# Antibody recognition of an acidic site on a MerR family transcriptional regulator

An acidic protein surface poses a problem of solvation: carboxylates hold water tightly, and a partner that displaces it must offer something in return. This site on a MerR family transcriptional regulator mixed such groups with amides and nonpolar side chains across helices, strands and loops.

Target sequence: METTDFISIERISTHYNIPISFIQNLNEYDLVQFIEVEETVCIYKTEIKEIEKMMRLHYELDINMEGLDAIFNLLNKVDSLKQEVVTLQNKLRLLGDL

Starting antibody Fv: VH: QVQLVQSGAEVKKPGSSVKVSCKASGGTFSSKAAHWVRQAPGQGLEWIGRINLIRGRTNYNQKFKGRATITADKSTSTAYMELSSLRSEDTAVYYCAREVFEDKKYRFYWGQGTLVTVSS VL: QIQLTQSPSSLSASVGDRVTITCSASSSIVNVYWYQQKPGKAPKAWIYYTKKLESGVPSRFSGSGSGTDYTLTISSLQPEDFATYYCQQLLDYRLTFGGGTKVEIK

Here is the predicted structure of the unmutated complex.
Amino acid sequence: METTDFISIERISTHYNIPISFIQNLNEYDLVQFIEVEETVCIYKTEIKEIEKMMRLHYELDINMEGLDAIFNLLNKVDSLKQEVVTLQNKLRLLGDL
Amino acid sequence: QVQLVQSGAEVKKPGSSVKVSCKASGGTFSSKAAHWVRQAPGQGLEWIGRINLIRGRTNYNQKFKGRATITADKSTSTAYMELSSLRSEDTAVYYCAREVFEDKKYRFYWGQGTLVTVSS
Amino acid sequence: QIQLTQSPSSLSASVGDRVTITCSASSSIVNVYWYQQKPGKAPKAWIYYTKKLESGVPSRFSGSGSGTDYTLTISSLQPEDFATYYCQQLLDYRLTFGGGTKVEIK
């Protein structure tokens, strides 16, 4: 099953030639969210790029689920810090314009 | 069948902290996450945060980040929510809700609620 | 983040009336959950995954919708249906709740 916003985990498994069990493990670690669409387990297509990264890390670099979890947490923290830097830079510009 | 029992009502002074517990019993350790939700008198439901019960990962409503701390103890099947720097507007009933993935669907089971009253 | 808007915020109806409550999302979602809450009580899970009734929920209750627009319908209102109804969704590990709809019996 595939729609504009969603794709089934079976279709992901077939397309990338990976076991459904890998995708189920990603969900168990909060690395992907499952949704139910018309009796089918799907994910949001916006998560596909992150799944592709996690597949490469796992299958090509032998990184286990705990390692994927750690990498995901670190990347999210980096993104949060980047946003904070942008926010602070904007505040400094406003103060300089006063 | 999950039964969720929360700790008893508390009365607190402004500036103090409260820690509410939520114990699961009745045979499911398949709960994926515990959520904390509050309801102020006469108001709607407000999500505080979540903990993944497998790995301990937390997510918070930005409004409570820095004041709320959600933890869990797997050995007792108990989740906790601690709210610090209490103010009178923190007076509410605090609910835990367990997120369960069963039959390919997310379902939610709720505790009975814990009244926290903040007054001088 | 997703915002859920319920309407009406309150309504008053007679026993036997058909009642419809709406829940509108700020952007497209897949499913909503409905809760019934009586005064002084915890919310009760009522409808899950848009249209599936929880155990013990009378068949006069139904749910429907897709995309941004979801409804809870009571086909023939009964006195025990006096309560506040909340919609809820789950996205990115966060819960979002509608503001609630208070149903009063005339």

All structures and binding effects described here were computed with a model, and none was measured. Antibody residues are marked heavy or light, and unmarked residues belong to the target. Numbering is sequential along each chain. Each variant was made from, and compared with, the reference, meaning the best design up to that point.

## 1. Light p.Leu91Asp

Light p.Leu91Asp, in CDR-L3, reduced predicted binding. The leucine had rested against Tyr44, and the variant could not be placed reliably on the target. A carboxylate was probably a poor substitute for hydrocarbon beside this aromatic ring.

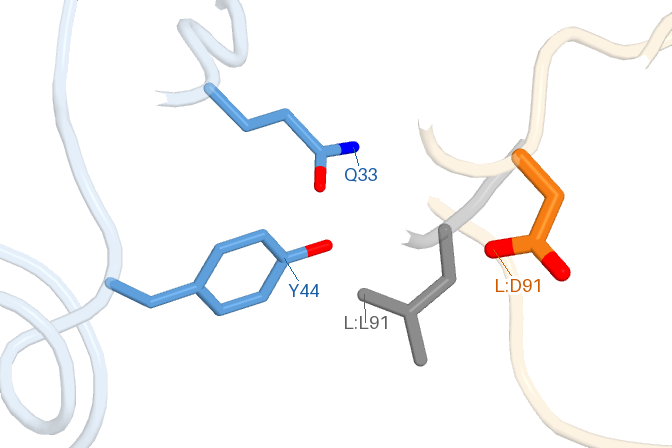
Light p.Leu91Asp is shown near Gln33 and Tyr44, with the old side chain gray, the new one orange and target residues blue. These views use one predicted model apiece and draw its polar contacts as dashes; a bond that most other predictions lack is treated as absent in the text.

## 2. Heavy p.Arg50Ser

Predicted affinity decreased sharply with heavy p.Arg50Ser in CDR-H2. The arginine had formed a salt bridge with the loop residue Asp30; with serine, the binding geometry was uncertain. Serine presumably lacked the reach and charge to engage that carboxylate.

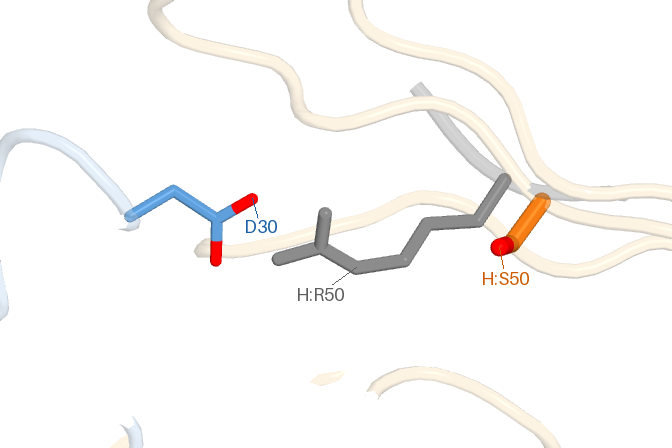
Heavy p.Arg50Ser is shown beside Asp30.

## 3. Heavy p.Lys32Ala

Heavy p.Lys32Ala, in CDR-H1, left predicted binding essentially unchanged and was not retained. Alanine gave up a salt bridge to Asp30 and a hydrogen bond to the Asn27 backbone, while heavy Lys105 gained a salt bridge to Glu39. Either the lost bonds contributed little or the new pairing offset them.

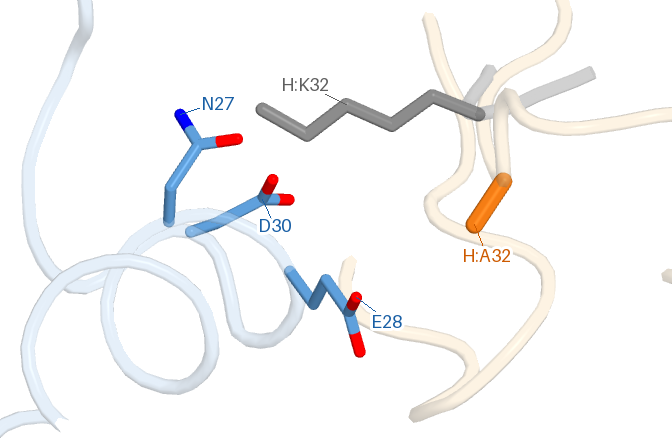
Heavy p.Lys32Ala is shown with Asn27, Glu28 and Asp30.

## 4. Heavy p.Lys105Arg

Heavy p.Lys105Arg, in CDR-H3, produced a large predicted gain, and this variant became the reference. Lysine had lain against Glu36, whereas arginine only grazed it. However, heavy Tyr106 now packed against Glu36 and hydrogen-bonded to it through its own backbone. Heavy Ile54 also met Tyr29, although light Val30 lost contact with Tyr44. The benefit may therefore have been indirect, arising from how the loop settled.

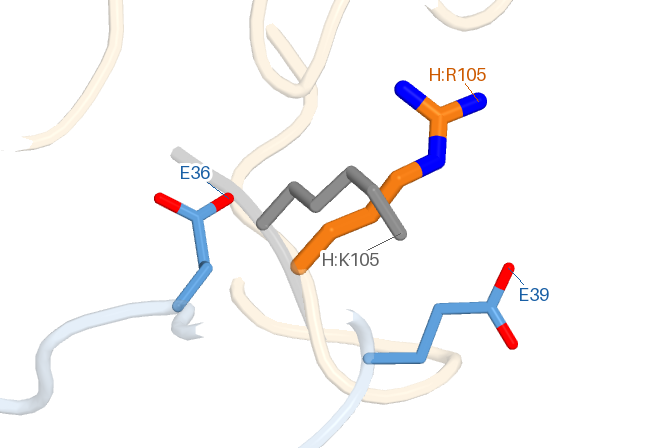
Heavy p.Lys105Arg is shown near Glu36 and Glu39.

## 5. Light p.Tyr93Asn

A large predicted loss followed light p.Tyr93Asn in CDR-L3. Tyrosine had covered Asp30 and hydrogen-bonded to its backbone, but asparagine scarcely reached Asp30 or Gln33. Despite new hydrogen bonds elsewhere, heavy Phe101 lost its packing with Phe34 and Val41, as did heavy Lys104 with Val41. The shorter side chain apparently failed to keep the antibody seated.

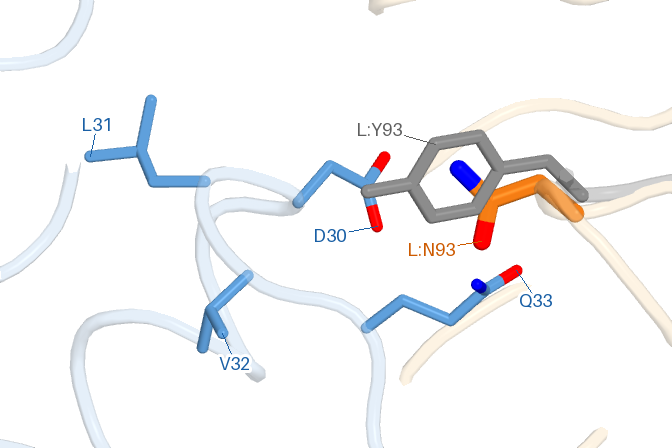
Light p.Tyr93Asn is shown along the target loop from Asp30 to Gln33.

## 6. Heavy p.Arg50Asn

With heavy p.Arg50Asn, predicted binding was greatly reduced. The edit removed the arginine that paired with Asp30, and no dependable binding mode emerged. Since serine had also fared badly, a short, neutral polar group seemed unable to replace this salt bridge.

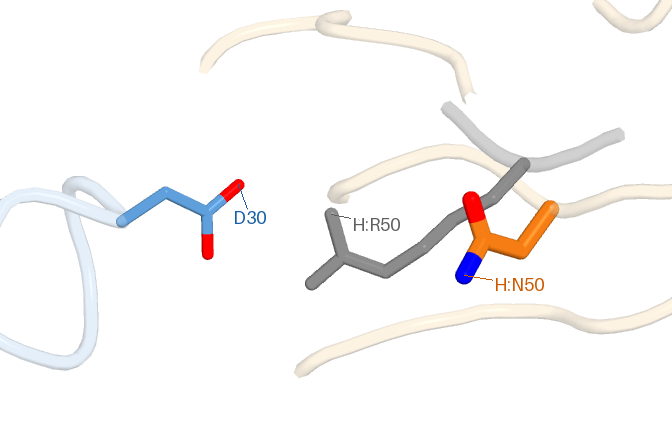
Heavy p.Arg50Asn is shown beside Asp30.

## 7. Light p.Tyr93Arg

Predicted affinity increased with light p.Tyr93Arg, which joined heavy Arg105 in the new reference. Arginine preserved both the packing against Asp30 and the hydrogen bond to its backbone, and added a salt bridge to its carboxylate. Elsewhere, heavy Arg57 met Asn73 and heavy Tyr106 hydrogen-bonded to Asn27. Arginine plausibly combined the reach of tyrosine with a complementary charge.

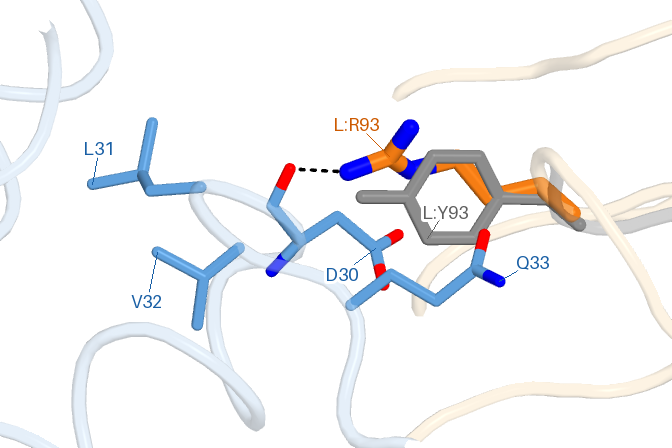
Light p.Tyr93Arg is shown with Asp30, Leu31, Val32 and Gln33.

## 8. Heavy p.Arg57Tyr

Heavy p.Arg57Tyr, in CDR-H2, decreased predicted affinity substantially. Tyrosine still lay against the helical residues Asp69 and Asn73, but traded a salt bridge with the former for a hydrogen bond with the latter. Heavy Tyr106 also lost its hold on Glu36. The neutral bond seemed a poor exchange for the ion pair, although the distant loss may have contributed.

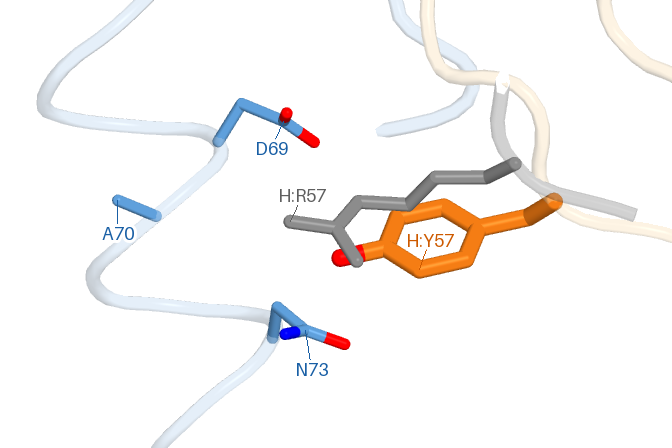
Heavy p.Arg57Tyr is shown near Asp69, Ala70 and Asn73.

## 9. Heavy p.Arg55Asn

Predicted binding was about the same after heavy p.Arg55Asn in CDR-H2, so the reference stood. Arginine had contacted Tyr29 and Glu66 and formed a salt bridge with Asp69. Asparagine stayed against Tyr29 and Asp69, hydrogen-bonding to Asp69 and to the Tyr29 backbone, while heavy Asn52 lost its packing with Asp30. Here, hydrogen bonds may have compensated for the missing charge.

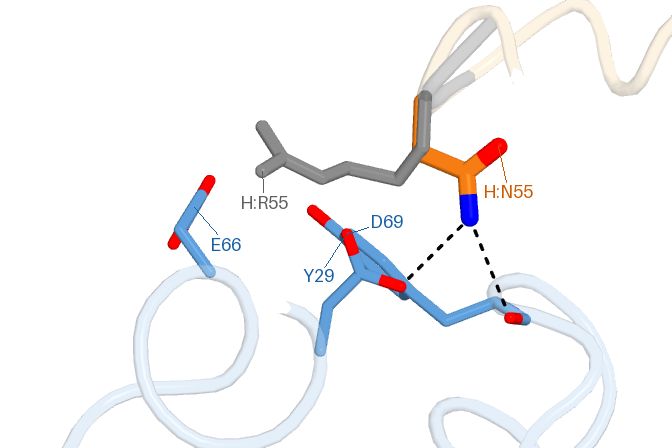
Heavy p.Arg55Asn is shown with Tyr29, Glu66 and Asp69.

## 10. Heavy p.Arg105His

Heavy p.Arg105His brought a large predicted loss. Histidine packed against Glu36, which arginine had only brushed, and heavy Lys32 lost contact with Glu28. These contacts did not readily explain the size of the effect. Both lysine and histidine made fuller contact with Glu36 than arginine did, yet fared much worse.

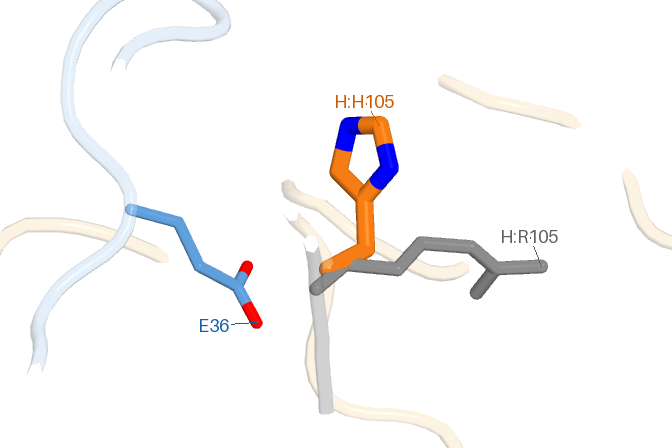
Heavy p.Arg105His is shown beside Glu36.

## 11. Light p.Asp92Thr

Light p.Asp92Thr, in CDR-L3, decreased predicted affinity. The aspartate's backbone had hydrogen-bonded to Gln33, whereas threonine made only glancing contact. The packing of heavy Arg57 with Asn73 and the bond from heavy Tyr106 to Asn27 also disappeared. Because the local bond involved the main chain, the branched threonine may have acted by altering loop shape.

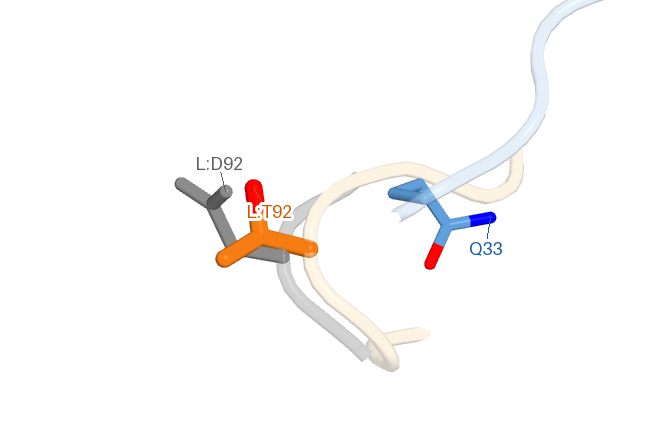
Light p.Asp92Thr is shown near Gln33.

## 12. Light p.Arg93Ser

Predicted binding fell steeply with light p.Arg93Ser. Serine hardly reached Asp30, forfeiting the salt bridge, hydrogen bond and packing. Light Tyr49 gained a hydrogen bond to Glu36, but heavy Arg57 lost its packing with Asn73, as did heavy Phe101 with Phe34 and Val41. The resemblance to the asparagine variant suggested that a long side chain here supported the wider interface.

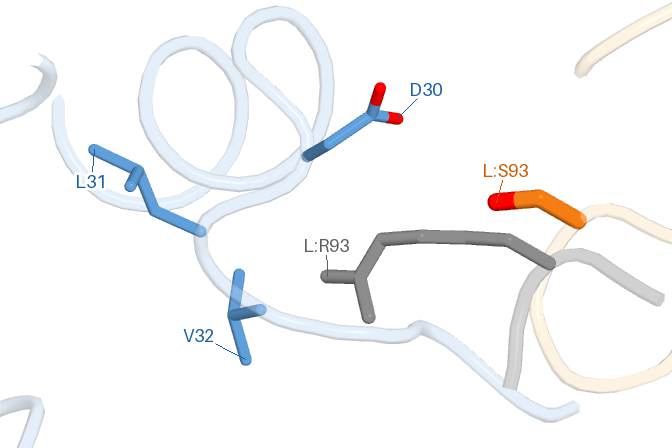
Light p.Arg93Ser is shown with Asp30, Leu31 and Val32.

## 13. Heavy p.Lys32Leu

Heavy p.Lys32Leu gave a predicted loss. Leucine kept the contact with Glu28 but none with Asn27 or Asp30. Heavy Arg57 shifted from Asn73 to the backbone of Tyr29 and Asp30, and the backbone of light Arg93 bonded to Gln33. Alanine had been tolerated, albeit in an earlier reference, so nonpolar bulk among polar groups was a likelier cause than lost charge alone.

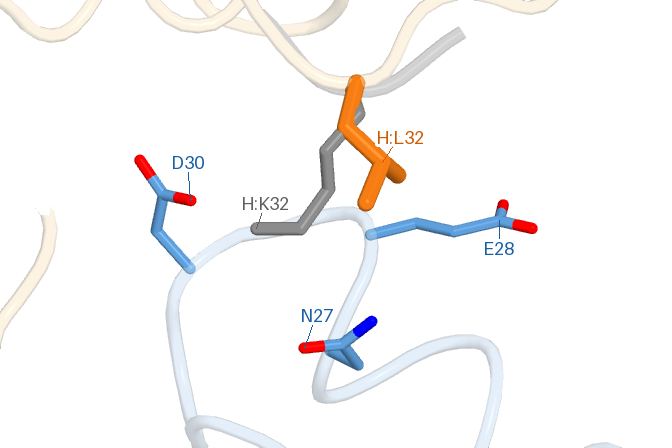
Heavy p.Lys32Leu is shown near Asn27, Glu28 and Asp30.

## 14. Heavy p.Ile54Lys

Heavy p.Ile54Lys, in CDR-H2, made no appreciable difference to predicted affinity and was not kept. Both side chains rested against Glu28 and Tyr29, and lysine formed no salt bridge. Its methylene groups probably supplied similar packing, with no evident benefit from a charge merely placed near an acid.

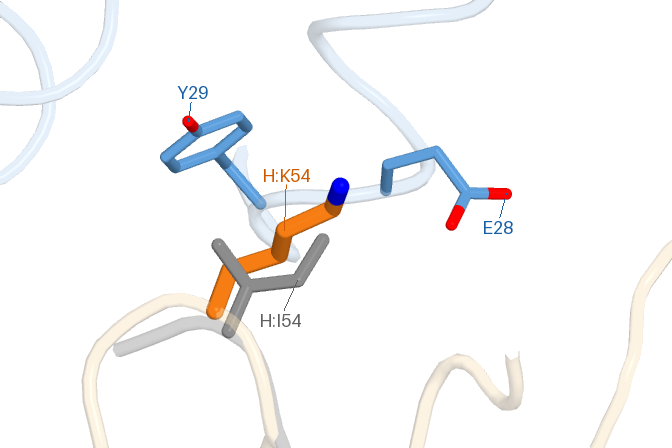
Heavy p.Ile54Lys is shown with Glu28 and Tyr29.

## 15. Heavy p.Lys104Ile

With heavy p.Lys104Ile in CDR-H3, predicted affinity decreased greatly. Isoleucine contacted Val41 as lysine had, and heavy Lys32 lost its packing with Glu28, leaving the result largely unexplained. Longer-range attraction to the acidic surface, or an effect on loop conformation, may have favored lysine.

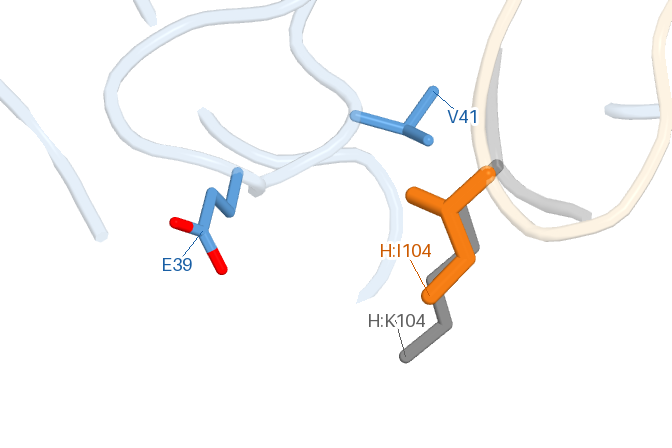
Heavy p.Lys104Ile is shown near Glu39 and Val41.

## 16. Light p.Tyr33Val

Light p.Tyr33Val, in CDR-L1, left predicted binding effectively unchanged, and the reference kept its tyrosine. The hydrogen bond to Glu36 vanished, and valine made no persistent contact with the target. Water may have satisfied the carboxylate about as well as the phenol had.

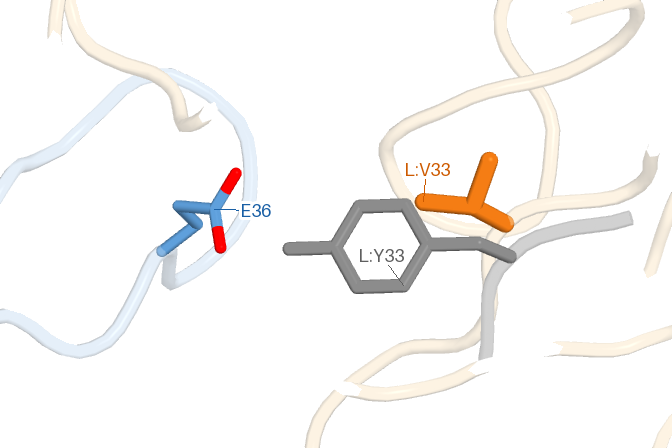
Light p.Tyr33Val is shown beside Glu36.

## The resulting design

The best design was variant 7, carrying heavy p.Lys105Arg and light p.Tyr93Arg. Its predicted binding was greatly improved over the start, and its interface was modelled with confidence.

Final sequence: VH: QVQLVQSGAEVKKPGSSVKVSCKASGGTFSSKAAHWVRQAPGQGLEWIGRINLIRGRTNYNQKFKGRATITADKSTSTAYMELSSLRSEDTAVYYCAREVFEDKRYRFYWGQGTLVTVSS VL: QIQLTQSPSSLSASVGDRVTITCSASSSIVNVYWYQQKPGKAPKAWIYYTKKLESGVPSRFSGSGSGTDYTLTISSLQPEDFATYYCQQLLDRRLTFGGGTKVEIK

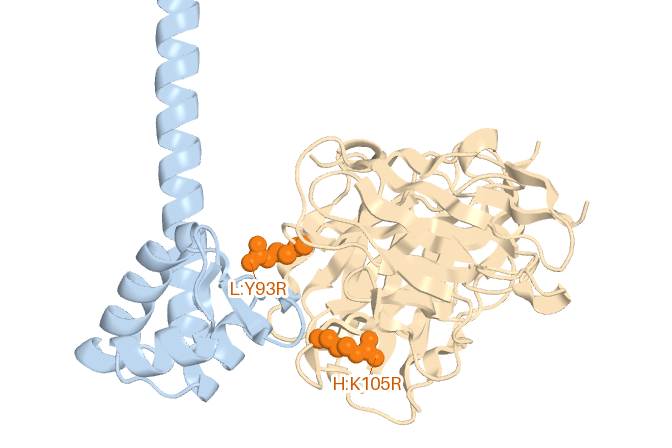
The whole final complex is shown with the target pale blue, the antibody pale orange and the side chains of heavy Arg105 and light Arg93 as orange spheres.

## What the site asked of a binder

The predictions favored long, positively charged side chains at particular carboxylates: heavy Arg50 and light Arg93 at Asp30, and heavy Arg57 at Asp69. They also favored heavy Lys104 and heavy Arg105, for reasons less evident from direct contacts. Nonpolar light Leu91 suited Tyr44, and light Asp92 maintained a backbone bond to Gln33. The aromatic heavy Phe101 and heavy Tyr106 covered the strand surface around Phe34, although neither was varied.

Charge was not rewarded everywhere. Predicted binding was indifferent to alanine at heavy 32, lysine at heavy 54 and asparagine at heavy 55, as it was to valine at light 33, each tested singly. The predictions argued against short neutral residues at heavy 50 or light 93, tyrosine at heavy 57, histidine at heavy 105, branched hydrocarbon at heavy 32 or heavy 104, aspartate at light 91 and threonine at light 92.